Student: The target is the haemolysin-type calcium binding-related domain-containing protein from the Pseudomonas syringae group.

Its sequence is: MLQFGTDVSLEDLWFRRSGSDLEVSIIDTNDKVLVSNWYAANDYQVDQFKTADGKTLLDSQVQSLVDKMGSFGVDAGAERNLTAAQQPQLDTVLAANWQ

The starting minibinder is: SLYNNYITFDYNEVKSIPKVSKEELEKAGMSEEEFRRKFEALRPLIVSLFDKAGVAEIFVQLGNLKLRFRR

Backbone model:
Amino acid sequence: MLQFGTDVSLEDLWFRRSGSDLEVSIIDTNDKVLVSNWYAANDYQVDQFKTADGKTLLDSQVQSLVDKMGSFGVDAGAERNLTAAQQPQLDTVLAANWQ
Amino acid sequence: SLYNNYITFDYNEVKSIPKVSKEELEKAGMSEEEFRRKFEALRPLIVSLFDKAGVAEIFVQLGNLKLRFRR
């Protein structure tokens, strides 16, 4: 049984573009956040995103995650099914962007 | 149709626990404890997003429970 609550780690998050919106989902759950009009906003400032476990992500680094995760071509619900070639690429982008 | 099941809150209510009725939690199959746990796991992210200029509306799905926070 997977436990959900105050401890969502960076490995549990999937970043995805949905039209003009940014979607941040918790893998293996039906839990997600949809930020309306993320890609239509014209104001670029560097801010931090923070998870409950204290890891942070700059908003400029969000797009790196969206681009890399989107490149794998996996549907919602299949995010744990990366190939042996794809998993190191995911690990690299997570390590490079999460602080 | 996709948005007609969302419970709407003012964006400032992300800084506390949104008041979701017992009826809505029961419809979603969610206990009050489970709701608090799921929301608290995402609250730091949601708060950070609303601090960013230009963010006016965030939809949050917790299992079958659908919340909308807007300015």

Tutor: All the structures and outcomes here are computed predictions, with no binding measurements behind them.

Student: The first step makes two edits in the binder's third helix, Arg37Thr and Leu42Met. Arg37 has no steady target contact, while Leu42 rests on the target's Ile26 and Val33. What happens?

Tutor: Predicted binding is about the same, so the starting design stays. Thr37 also lacks a steady contact. Met42 keeps the hydrophobic partners and reaches the target's Asp31 and Lys32, without evident benefit.

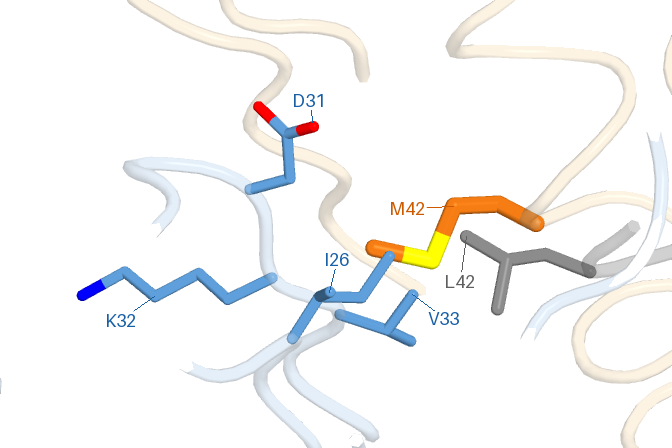
Leu42Met beside target Ile26, Asp31, Lys32 and Val33, with the old side chain gray, the new one orange and target residues blue. The close-ups each come from a single predicted structure, whose polar contacts are dashed; a bond that most other predictions lack is treated as absent in the text.

Student: What about Gln61Val, in the binder's second strand? Gln61 lies against target Lys32, and their backbones hydrogen-bond.

Tutor: The edit is predicted to be tolerated, with no gain, and is not kept. Valine preserves both interactions, although binder Leu45 loses target Phe49 and binder Gly63 loses its bond to target Asn30. Backbone pairing probably matters more here than the side chain.

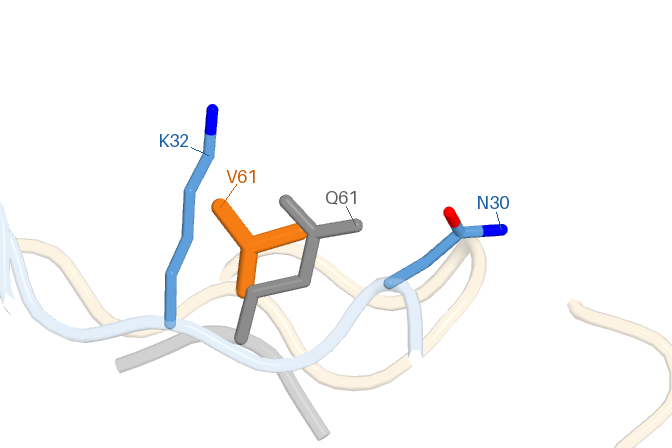
Gln61Val with target Asn30 and Lys32.

Student: Next is Ala41Gln, in the third helix. Ala41 only grazes the target's Gly5, Thr6 and Val8.

Tutor: The predicted effect is neutral, and alanine stays. Gln41 makes a backbone hydrogen bond with target Gly5, bonds to Asp7 and leans on Val8. Polar bonds often just replace bonds to water, which may be why these add so little.

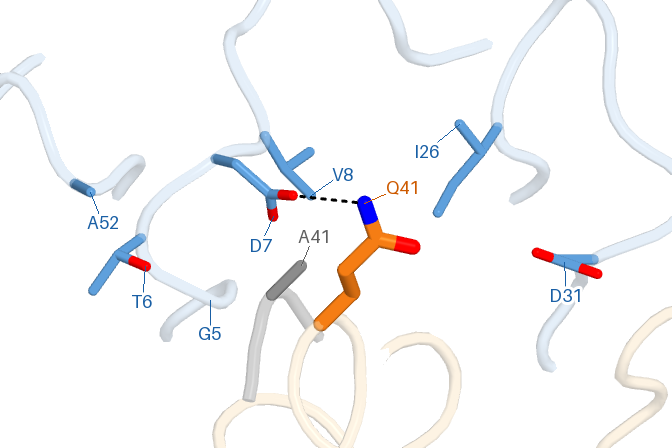
Ala41Gln near target Gly5, Thr6, Asp7 and Val8.

Student: And Leu42Phe with Pro44Lys? Leu42 sits on target Ile26 and Val33, and Pro44, in the same helix, hardly reaches target Lys50 and Ala52.

Tutor: The pair is predicted to strengthen binding and becomes the best design so far. Phe42 covers the target's Ile26, Asp31, Lys32 and Val33, while Lys44 meets target Gln3. The ring may fill the patch better, and removing proline may steady the helix, but the credit cannot be divided.

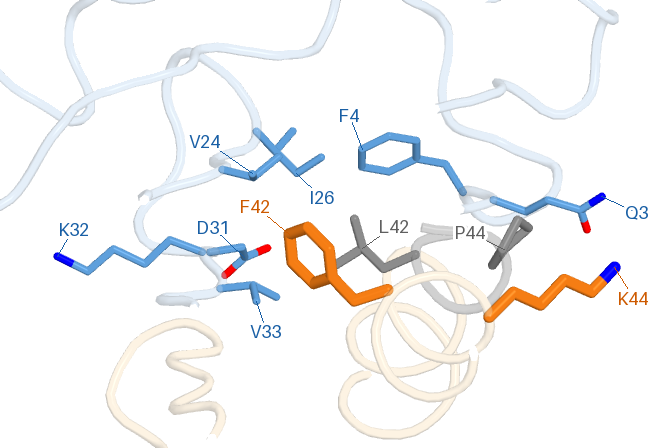
Leu42Phe and Pro44Lys among target Gln3, Ile26, Asp31, Lys32 and Val33.

Student: Then come Lys52Met and Leu62Gln. In the helix, Lys52 brushes target Met1 and Gln45; in the strand, Leu62 packs against target Asp31.

Tutor: Together they are expected to hurt, and both are dropped. Met52 only skims the target's Asp47, Gln48 and Lys50, and Gln62 scarcely meets Asn30 and Asp31. Binder Glu57 also loses a hydrogen bond to target Ser36. Looser packing at 62 is a plausible cause, though either edit could contribute.

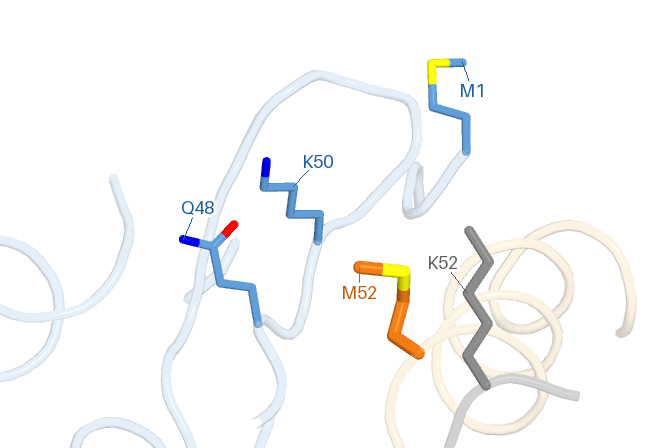
Lys52Met with target Met1, Gln48 and Lys50.

Student: Gln61Val returns, now on the design with Phe42 and Lys44. Gln61 still packs and pairs backbones with target Lys32.

Tutor: Again, predicted binding hardly moves, so glutamine remains. Valine holds the same contacts, while binder Lys44 slips off target Gln3.

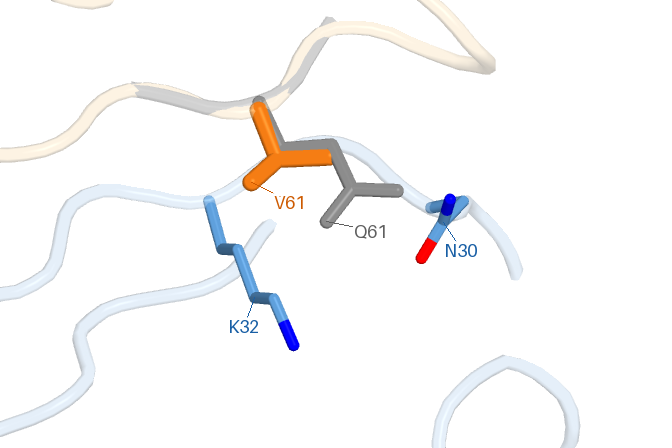
Gln61Val next to target Asn30 and Lys32.

Student: How do Ala41Phe and Leu62Val fare? Ala41 now has a backbone bond to target Gly5, and Leu62 rests on target Asp31.

Tutor: They are predicted to destabilize the complex and are left behind. Phe41 keeps that bond and packs against the target's Phe4, Gly5, Val8, Leu13 and Ile26, but Val62 barely reaches Asp31. Binder Ile46 loses target Val33, and binder Gly63 loses its bond to target Asn30. The ring may crowd the helix, or valine may be too short to support the strand's end.

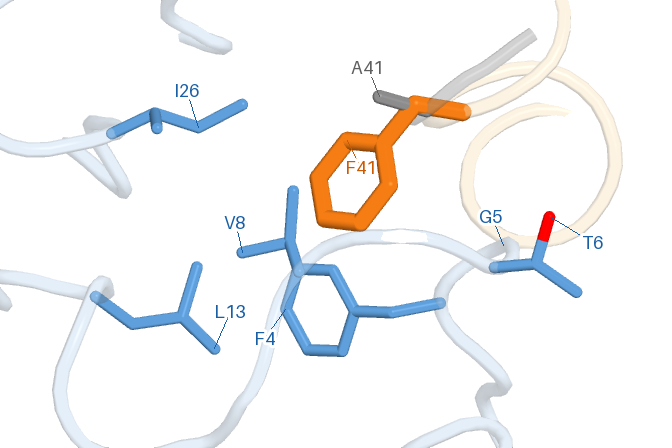
Ala41Phe among target Phe4, Gly5, Val8, Leu13 and Ile26.

Student: What does Phe59Gln do? This strand residue lies on target Leu34 and pairs with its backbone.

Tutor: The predicted effect is negative, so Phe59 stays. Glutamine keeps both kinds of contact, though binder Lys44 loses target Gln3. A polar amide is probably a poorer cover for leucine than an aromatic ring is.

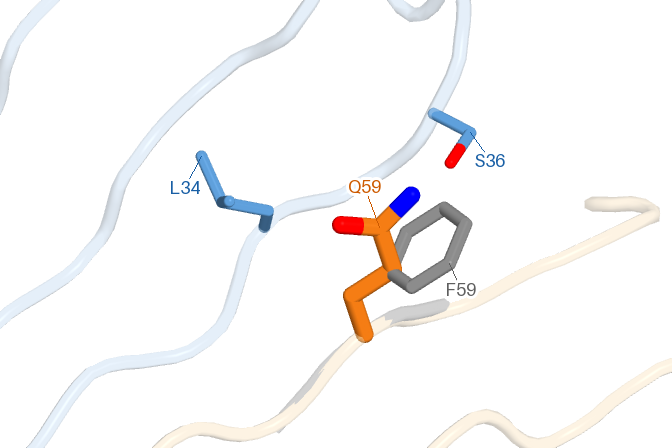
Phe59Gln with target Leu34 and Ser36.

Student: Suppose the same ring on target Leu34 is replaced through Phe59Val?

Tutor: That is also predicted to weaken binding, and is discarded. Valine retains the backbone bond and still touches the leucine. Since it is hydrophobic and suits strands, the two results suggest that this position needs a broad nonpolar surface.

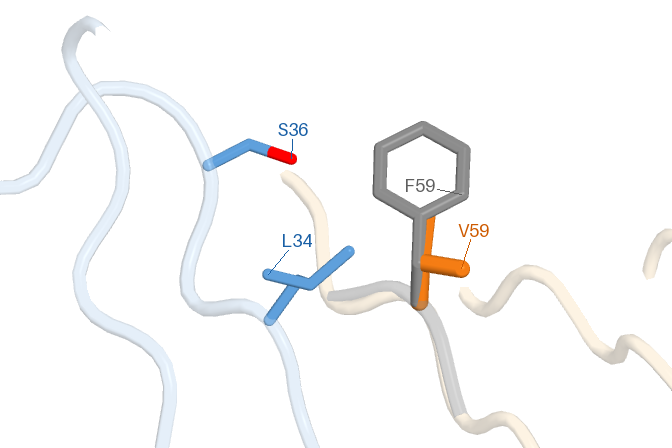
Phe59Val with target Leu34 and Ser36.

Student: Next door is Ile58Leu. Ile58 makes only faint contact with target Val33 and Leu34.

Tutor: This edit is expected to help, and it joins the best design so far. Leu58 lightly brushes the target from Val33 to Ser36. Binder Leu45 gains target Val33 as binder Ile46 loses it, binder Val55 leaves target Val35, and binder Glu57 loses its backbone pairing with target Ser36. These contacts do not clearly explain the gain.

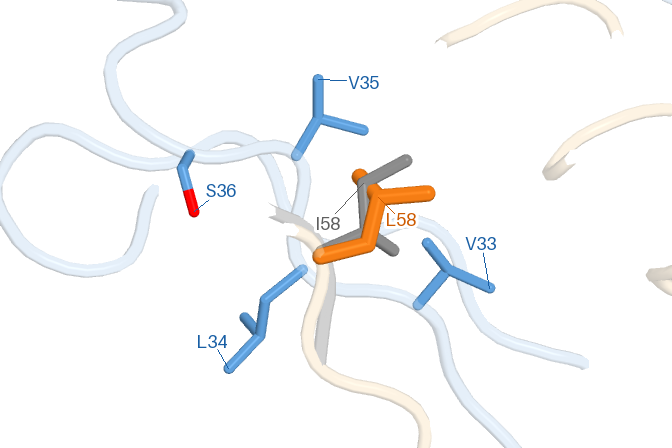
Ile58Leu alongside target Val33, Leu34, Val35 and Ser36.

Student: Back in the helix, what of Lys44Arg and Leu49Asn? Lys44 touches target Gln3, and Leu49 packs on target Leu2 and Val35.

Tutor: They are predicted to be severely damaging and are rejected. No reliable binding arrangement emerges, so there are no new contacts to read. Putting polar asparagine against hydrophobic residues seems the likelier cause, since arginine keeps lysine's charge, but neither edit appears alone.

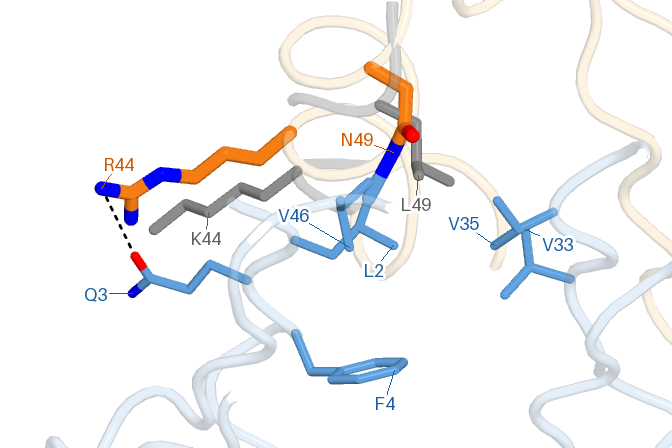
Leu49Asn and Lys44Arg near target Leu2, Gln3, Phe4 and Val35.

Student: And Phe42Asn by itself? The ring spans target Ile26, Asp31, Lys32 and Val33.

Tutor: It is predicted to weaken binding greatly, leaving the binder's placement uncertain, so Phe42 stays. Leucine, methionine and phenylalanine all give a defined complex, which suggests that this patch needs a sizeable nonpolar side chain.

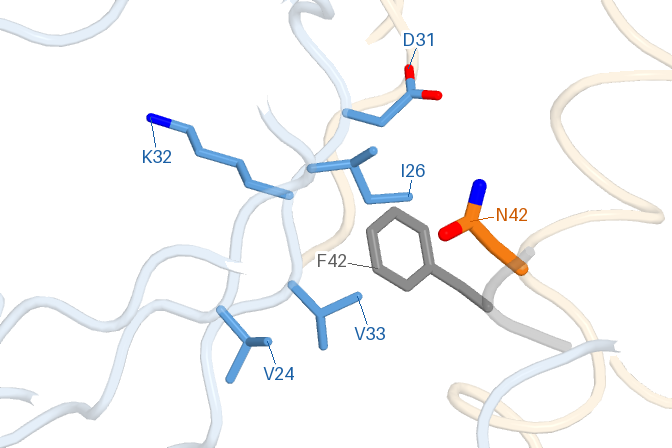
Phe42Asn facing target Val24, Ile26, Asp31, Lys32 and Val33.

Student: Now Phe42Leu comes with Val55Pro. Phe42 covers that same patch, and Val55, in the loop after the helix, touches target Tyr44.

Tutor: The combination is expected to hurt and is not adopted. Leu42 holds only target Val33, Pro55 meets target Val35, and the binder shifts. It gains contacts with the target's Leu13, Val33 and Ser36, but loses its helix's bonds to target Gln3 and Gly5. This fits a preference for the ring at 42, though proline could also drive the shift.

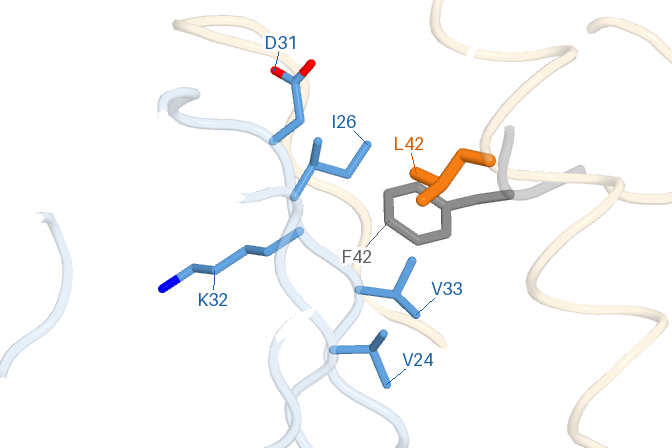
Phe42Leu facing target Val24, Ile26, Asp31, Lys32 and Val33.

Student: What about Gln61Thr, where glutamine packs on target Lys32 and bonds to its backbone?

Tutor: It is predicted to be tolerated without improving anything, so it is not carried forward. Threonine keeps those interactions and adds target Asn30, while binder Leu45 gains target Leu2. As with valine, preserving the strand pairing seems sufficient.

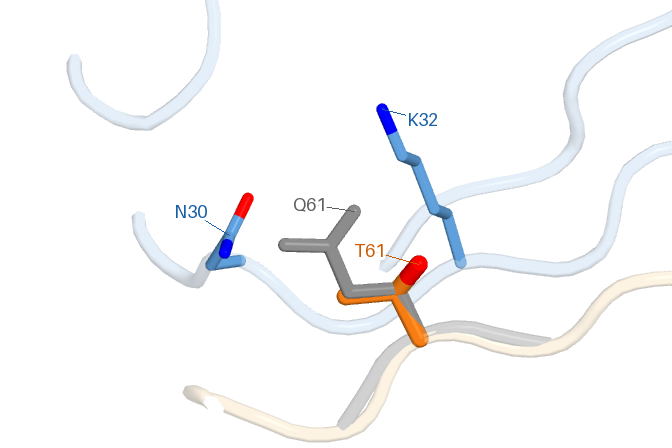
Gln61Thr with target Asn30 and Lys32.

Student: Lys52Glu reverses a charge in the helix. Lys52 just grazes target Met1 and Gln45.

Tutor: The reversal is predicted to be advantageous and enters the best design so far. Glu52 hydrogen-bonds to the backbone of target Met1, and binder Glu57 regains a bond to target Ser36. A carboxylate can accept a bond from backbone nitrogen, which lysine's amine cannot. It may also favor the positive chain end, although that end could differ in a longer target protein.

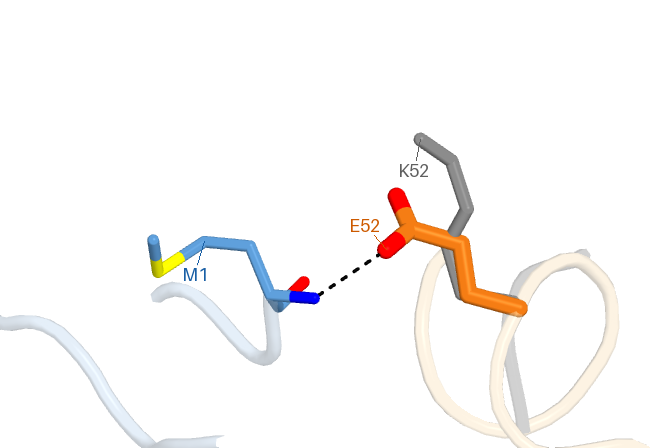
Lys52Glu beside target Met1.

Student: How about Ala53Thr with Gly63Trp? At the helix's end, Ala53 has a backbone bond to target Gln45. Just past the strand, Gly63 uses its backbone to bond to target Asn30 and Asp31.

Tutor: The predicted effect is strongly negative, with no dependable model of the complex, and both edits are dropped. These small residues may allow a close backbone approach that bulkier ones obstruct. Glycine to tryptophan is the more drastic change, but threonine could share the blame.

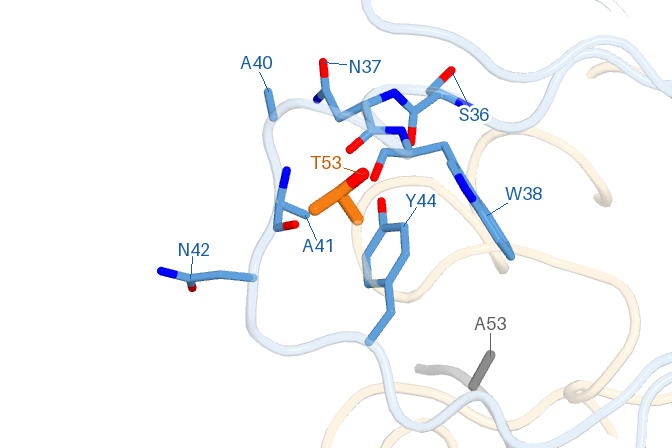
Ala53Thr laid onto the earlier design's pose, near target Ser36, Asn37, Trp38 and Tyr44.

Student: What happens with Leu62Asn alone? Leu62 still packs against target Asp31.

Tutor: It is predicted to destabilize the complex badly, leaving no trustworthy position for the binder, so leucine stays. Variants containing glutamine or valine here also fell behind, albeit with other edits. Leucine's size and nonpolar shape may support the strand's end, since its target contact alone hardly explains such a loss.

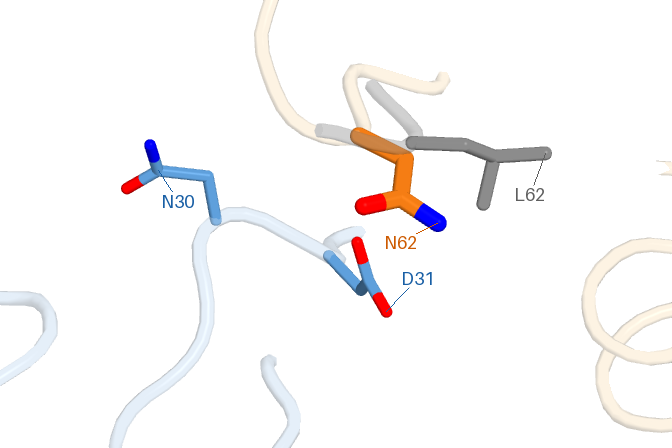
Leu62Asn laid onto the earlier design's pose, with target Asn30 and Asp31.

Student: And Leu45Val? This helix residue nestles among target Leu2, Phe4, Val33 and Phe49, with a backbone bond to target Gln3.

Tutor: It is expected to hurt and is not kept. Val45 touches the target's Leu2, Gln3 and Phe4, but no longer Val33 or Phe49. Binder Phe42 gains target Phe4 and binder Ser48 bonds to target Met1, while the binder's Lys44 contact and a Glu57 bond are lost. Valine is probably too short to span this hydrophobic cluster.

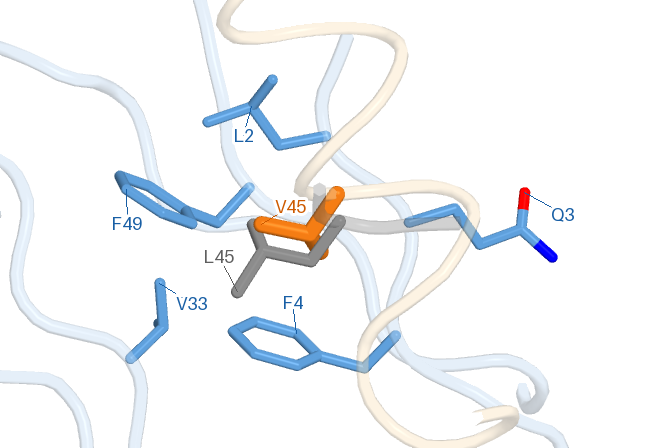
Leu45Val among target Leu2, Gln3, Phe4, Val33 and Phe49.

Student: Which design comes out best overall?

Tutor: The one carrying Leu42Phe, Pro44Lys, Ile58Leu and Lys52Glu. It is predicted to bind far better than the start, with a confidently modelled interface.

Its sequence is: SLYNNYITFDYNEVKSIPKVSKEELEKAGMSEEEFRRKFEAFRKLIVSLFDEAGVAELFVQLGNLKLRFRR

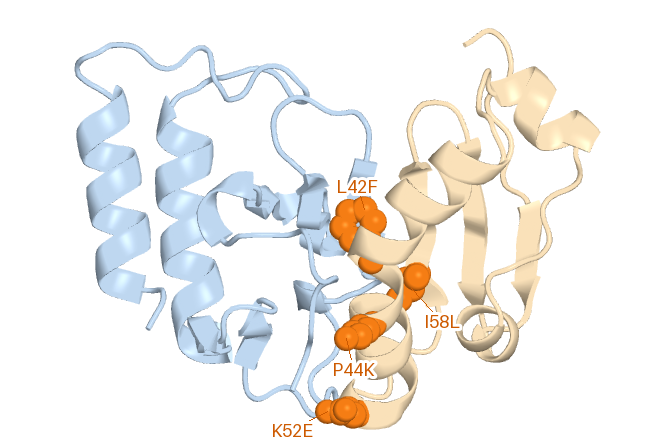
The whole final complex, with the target pale blue, the binder pale orange and side chains that differ from the start as orange spheres.

Student: So what does this target want from a binder?

Tutor: The predictions favor a hydrophobic helix face beside a strand that pairs with the target's backbone. On the binder's helix, they favor phenylalanine at 42 over target Ile26 and Val33, leucine at 45 reaching target Phe4 and Phe49, and probably leucine at 49 against target Leu2 and Val35. Around that core, binder Lys38 forms a salt bridge with target Asp31, and glutamate at 52 bonds to target Met1. Lys44 is favored only as part of a pair of edits.

Along the binder's strand and the loop beyond, Glu57, Phe59, Gln61 and Gly63 bond to the target's Ser36, Leu34, Lys32 and Asn30. The predictions prefer a broad ring at 59 and leucine at 58 and 62, while 61 accepts glutamine, valine or threonine. They argue against polar replacements at 42, 59 and 62 and shorter side chains at 45 and 59. Less certainly, because those edits came in pairs, they discourage a polar residue at 49 and added bulk at 53 and 63.